User: The target is a Dabb family protein from a Clostridiales bacterium: MVRHIVAWDFREEYSDDEQKMYGDKIKRELENLKNLIEGIVSIEVLTKAMFSSDADILLDCIFEDEEAYKVYQSHPEHQRVATYVVRPRTCNRKCFDYYMD

The starting minibinder has 79 residues: SEEIEQEIEMFRKALQSMKDNGRSEEDIEEFIMHHQIALVLMQKFGMSRDEAADVVAELAPKLSEEEMRELLQELEQAQ

Where do they meet?

Model: The binder's first helix lies against target Pro76, Glu77 and Arg80, its second against Tyr84, and its third against Arg87, Pro88 and Arg89. These structures are modeled, so every effect on binding is a prediction. Each step swaps binder residues in the template, the best design so far.

User: What does Met18Ile/Asp50Glu do? Met18 packs against target Arg80, while Asp50 grazes target Arg87.

Model: The predicted effect is negative, and no reliable pose emerges. Branched isoleucine may fit against Arg80 less well than flexible methionine, but either swap could be responsible.

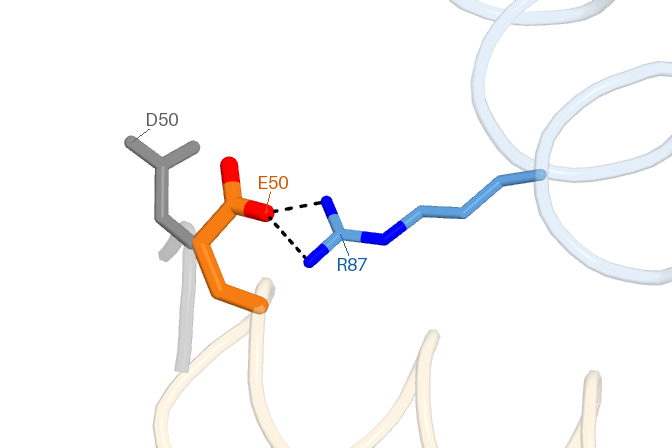
Asp50Glu beside target Arg87, with the old side chain gray, the new one orange and target residues blue. Throughout, dashed lines are the polar contacts of just the one model drawn; the discussion ignores those that don't recur across predictions.

User: And Ala53Gly/Lys62Tyr? Ala53 rests on target Arg87, and Lys62 brushes target Glu12.

Model: Together they have a neutral predicted effect, so the template stays. Gly53 skims target Thr83, Tyr84 and Pro88, and Tyr62 skims target Glu18 and Tyr22. New contacts elsewhere, including a salt bridge from binder Glu58 to target Arg89, may offset the lost packing.

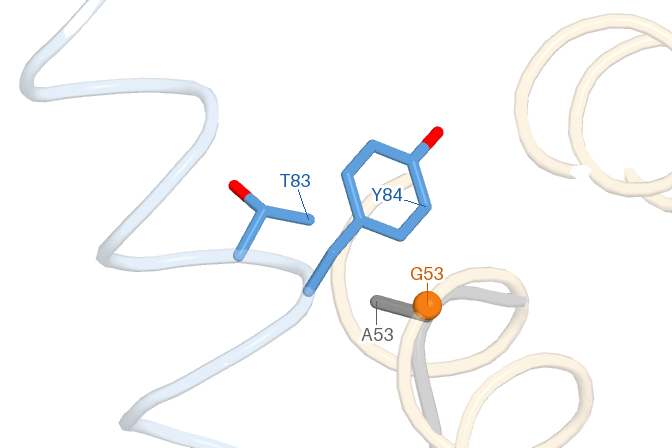
Ala53Gly with target Thr83 and Tyr84.

User: Phe31, in the second helix, lies against target Arg80 and Tyr84. What about Phe31Gly?

Model: Its predicted effect is negative, with no dependable placement on the target. Glycine removes a ring that touches both residues and may also loosen the helix.

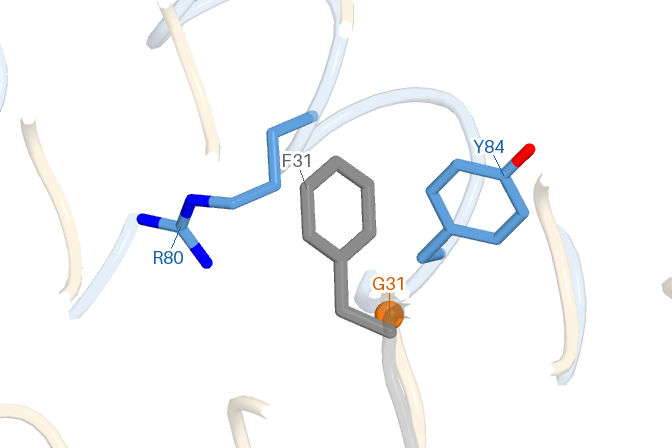
Phe31Gly with target Arg80 and Tyr84.

User: How does Lys13Trp/Ser17Asp fare? Lys13 leans on target Pro76, and Ser17 hydrogen-bonds to target Glu77.

Model: The pair has a negative predicted effect and leaves the pose uncertain. Aspartate probably replaces a hydrogen-bond donor with a charge that repels Glu77, though tryptophan's bulk could also matter.

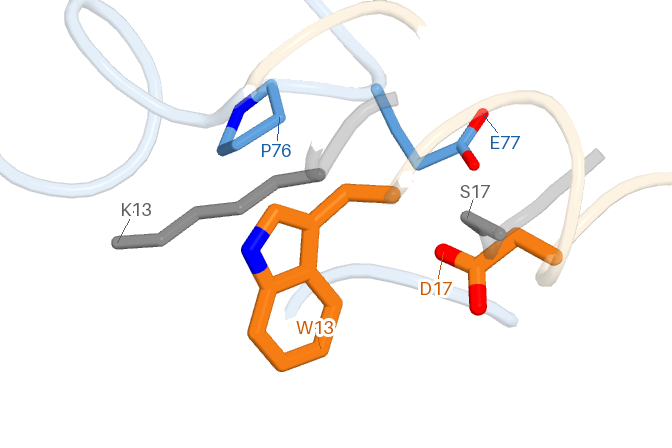
Lys13Trp and Ser17Asp with target Pro76 and Glu77.

User: What happens with His34Gln, where the second helix meets target Tyr84?

Model: The predicted effect is positive, and this becomes the template. Gln34 still packs against Tyr84, and binder Met18 gains a backbone hydrogen bond with target Glu77. A flexible chain may let the helices settle more comfortably than the ring does.

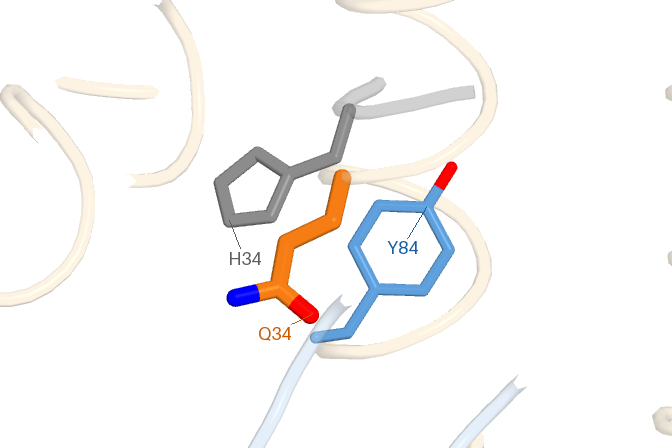
His34Gln with target Tyr84.

User: Asn21 touches target Leu36, while Ala57 sits on target Arg87 and Pro88. What does Asn21Leu/Ala57Tyr give?

Model: A negative predicted effect, and the binder adopts a different pose. Leu21 now meets target Gln73. Tyr57 lies among target Lys25, Glu29, Arg80, Val81, Tyr84 and Val85, hydrogen-bonding to Glu29 and, through backbone, to Arg80. Tyrosine may be too large for alanine's original spot, although neither swap is tested alone.

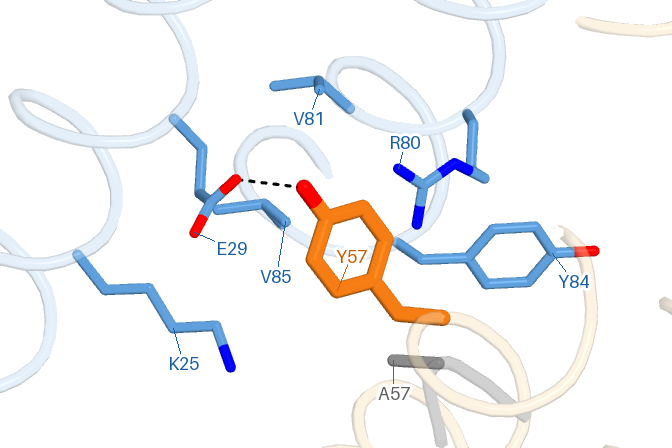
Ala57Tyr with target Lys25, Glu29, Arg80, Val81, Tyr84 and Val85.

User: And Ala14Asp? That first-helix alanine nestles against target Pro76 and Arg80.

Model: Here the predicted effect is strongly negative, with no trustworthy pose. Despite the nearby arginine, this snug spot probably lacks the room and water that a carboxylate needs.

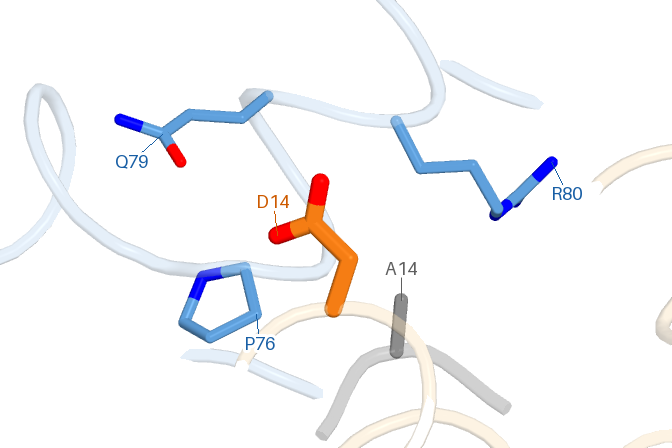
Ala14Asp with target Pro76, Gln79 and Arg80.

User: What about Ser17Asp/Met18Val? Both original residues hydrogen-bond to target Glu77, Met18 through backbone, and Met18 also contacts target Arg80.

Model: No convincing pose forms, and the predicted effect is strongly negative. Aspartate may repel Glu77, while short, branched valine may fail to reach Arg80. Their shares cannot be separated.

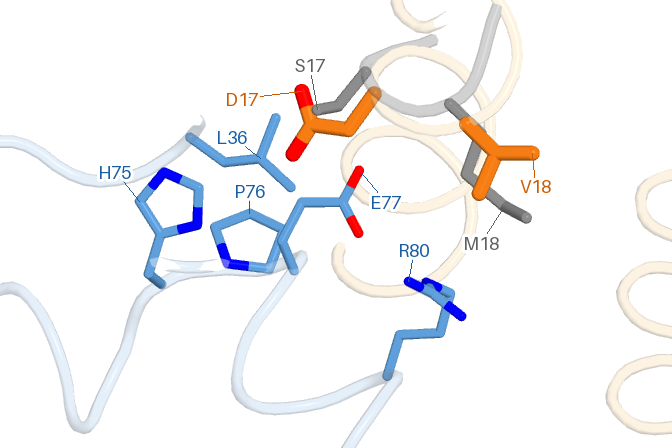
Ser17Asp and Met18Val with target Leu36, His75, Pro76, Glu77 and Arg80.

User: Loop residue Arg23 forms a salt bridge with target Glu29 but sits near target Arg80. How does Arg23His do?

Model: The predicted effect is neutral, and the swap is not kept. His23 hydrogen-bonds to target Glu77, while binder Asp27 and Glu30 pair with target Lys25 and Arg89, respectively. Asp27 also nears target Glu29, so the electrostatic gains and losses may cancel.

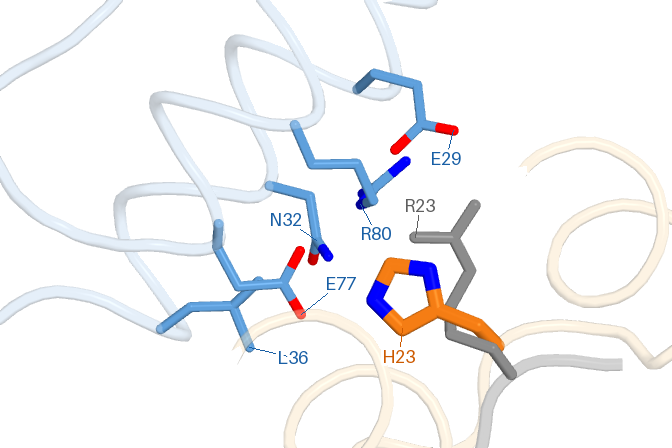
Arg23His with target Glu29, Glu77 and Arg80.

User: What does Met18Trp do to the spot beside target Glu77 and Arg80?

Model: It has a strongly negative predicted effect, and the binder finds no clear pose. The rigid indole probably cannot fit where methionine does. A need for a slender, flexible chain would also suit the isoleucine and valine results.

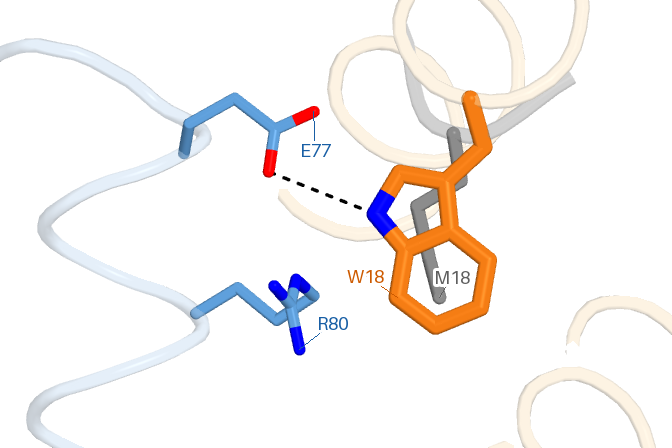
Met18Trp with target Glu77 and Arg80.

User: And Gln34Met/Pro61Ser? Gln34 contacts target Tyr84, and Pro61, in the third helix, contacts target Pro88.

Model: The predicted effect is strongly positive, and both enter the template. Met34 keeps the Tyr84 contact, while Ser61 only brushes target Arg11, Glu12, Pro88 and Arg89. Binder Ala60 now packs against Pro88, and binder Glu58 no longer crowds target Glu12, though binder Asp27 approaches target Glu29. Methionine may suit the aromatic ring, and removing proline may relax the helix, but the credit belongs to the pair.

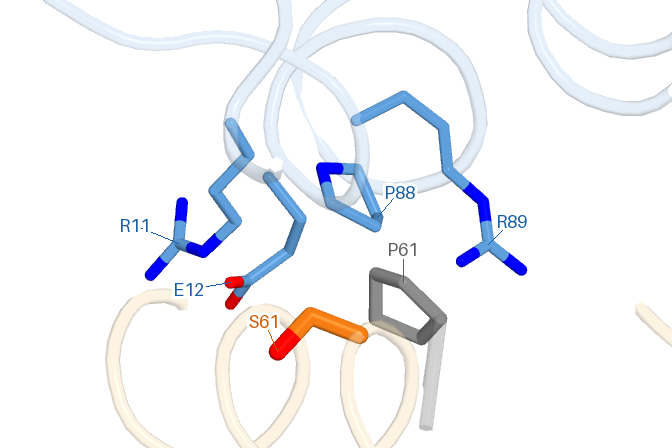
Pro61Ser with target Arg11, Glu12, Pro88 and Arg89.

User: In this template, third-helix Arg49 hydrogen-bonds to target Gln79. What about Arg49Lys?

Model: Lysine has a positive predicted effect and is carried forward. It hardly reaches Gln79, but binder His35 now packs against target Tyr84, and binder Asp27 loses its like-charge contact with target Glu29. The benefit may come from this resettling.

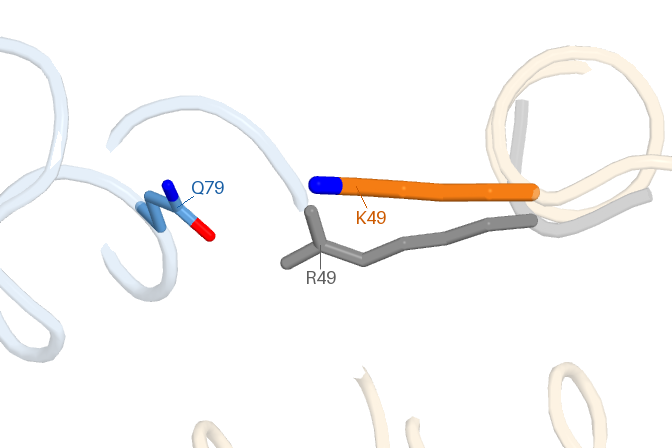
Arg49Lys with target Gln79.

User: How does Met34Leu fare against target Tyr84, methionine's current partner?

Model: The predicted effect is negative, so methionine stays. Leucine still packs against Tyr84, so contacts alone do not explain it. Since glutamine also outperforms histidine here, a long, flexible chain may matter more than hydrophobicity alone.

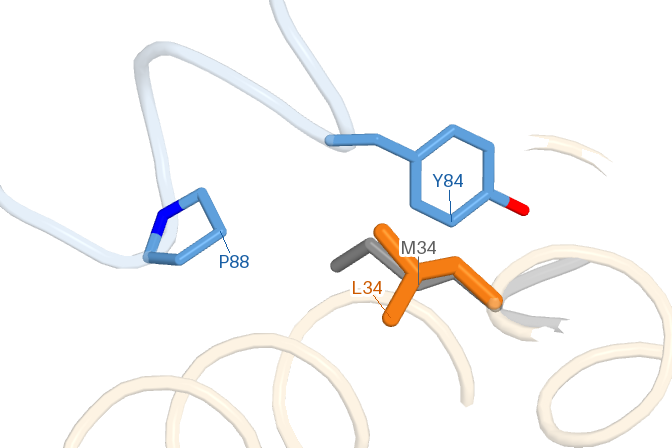
Met34Leu with target Tyr84 and Pro88.

User: Second-helix Glu25 has no steady partner on the target. What does Glu25Lys do?

Model: Reversing the charge has a neutral predicted effect, and the template is unchanged. The lysine finds no steady partner either, which probably explains the tolerance. Elsewhere, binder Asp27 again nears target Glu29.

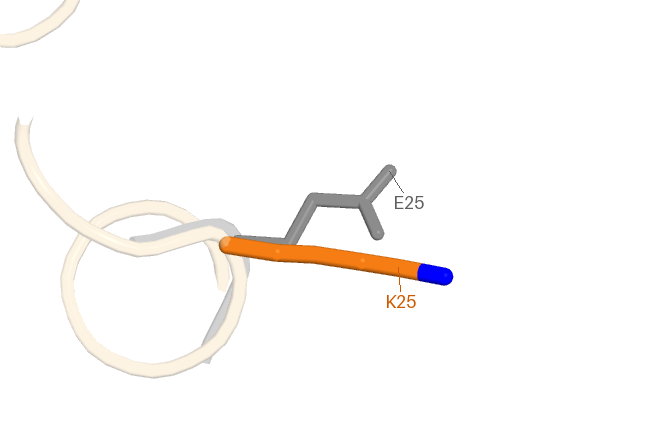
Glu25Lys, with no target residue close enough to be drawn.

User: And Met10Leu, where the first helix covers target Pro76 and Gln79?

Model: Again the predicted effect is neutral, and Met10 is retained. Leucine keeps Pro76 but loses Gln79, and binder Asp27 sits near target Glu29. Covering the proline may be enough here.

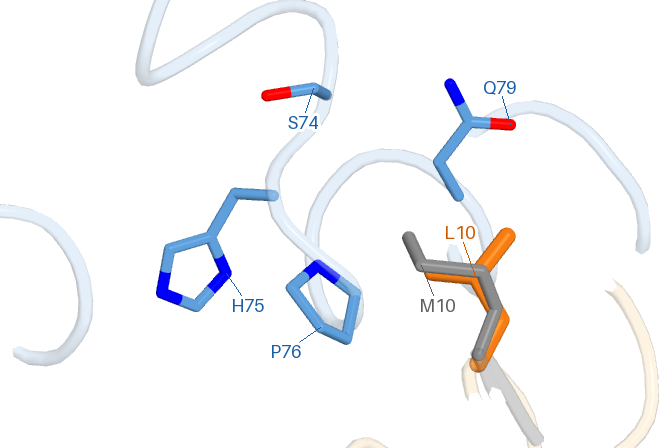
Met10Leu with target Ser74, His75, Pro76 and Gln79.

User: What about His35Phe/Ser48Asn? His35 rests on target Tyr84, while loop residue Ser48 has no lasting target contact.

Model: The pair's predicted effect is positive, and both join the template. Phe35 only grazes Tyr84, and Asn48 has no steady target partner, so the contacts leave the gain unexplained. Either swap might stabilize the binder's own fold.

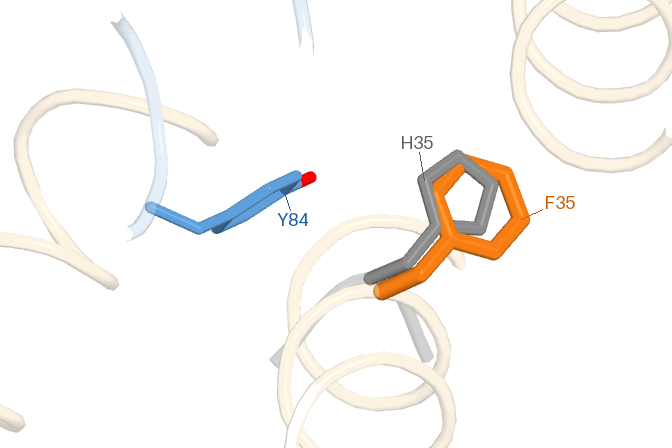
His35Phe with target Tyr84.

User: Which design comes out best overall?

Model: That template, which carries His34Met/His35Phe/Ser48Asn/Arg49Lys/Pro61Ser relative to the start. Its modeled interface is confident, and the combined predicted effect is strongly positive.

Its sequence is: SEEIEQEIEMFRKALQSMKDNGRSEEDIEEFIMMFQIALVLMQKFGMNKDEAADVVAELASKLSEEEMRELLQELEQAQ

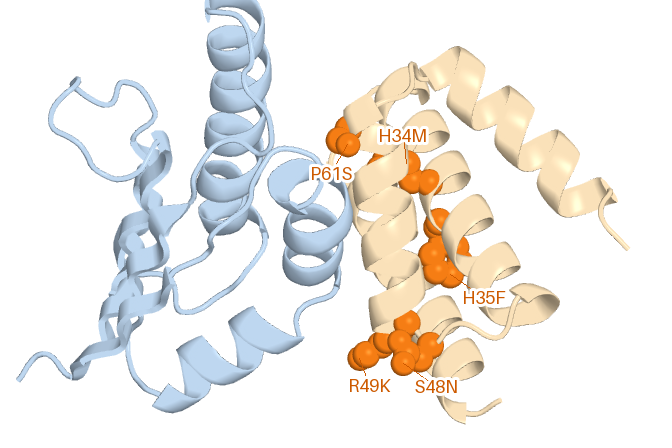
The final complex, with the target pale blue, the binder pale orange and the side chains that differ from the start as orange spheres.

User: So what does this target want from a binder?

Model: The predictions favor close packing along target Pro76, Arg80 and Tyr84. On the binder, that means small Ala14, a hydrogen-bond donor such as Ser17 facing target Glu77, flexible Met18, aromatic Phe31 and long, unbranched Met34. Position 10 accepts methionine or leucine.

In the favored design, small binder Ala57 and Ala60 rest on target Pro88, while binder Glu30, Asp54 and Glu58 pair with target Lys25, Arg87 and Arg11, respectively, though these contacts are not tested individually. Lysine is preferred to arginine at binder position 49. Ser61 is supported only together with Met34, and Phe35 only together with Asn48.

The predictions disfavor aspartate at binder position 14, tryptophan at 18, glycine at 31 and leucine at 34. Paired swaps also suggest avoiding aspartate at 17, branched side chains at 18 and a bulky ring at 57.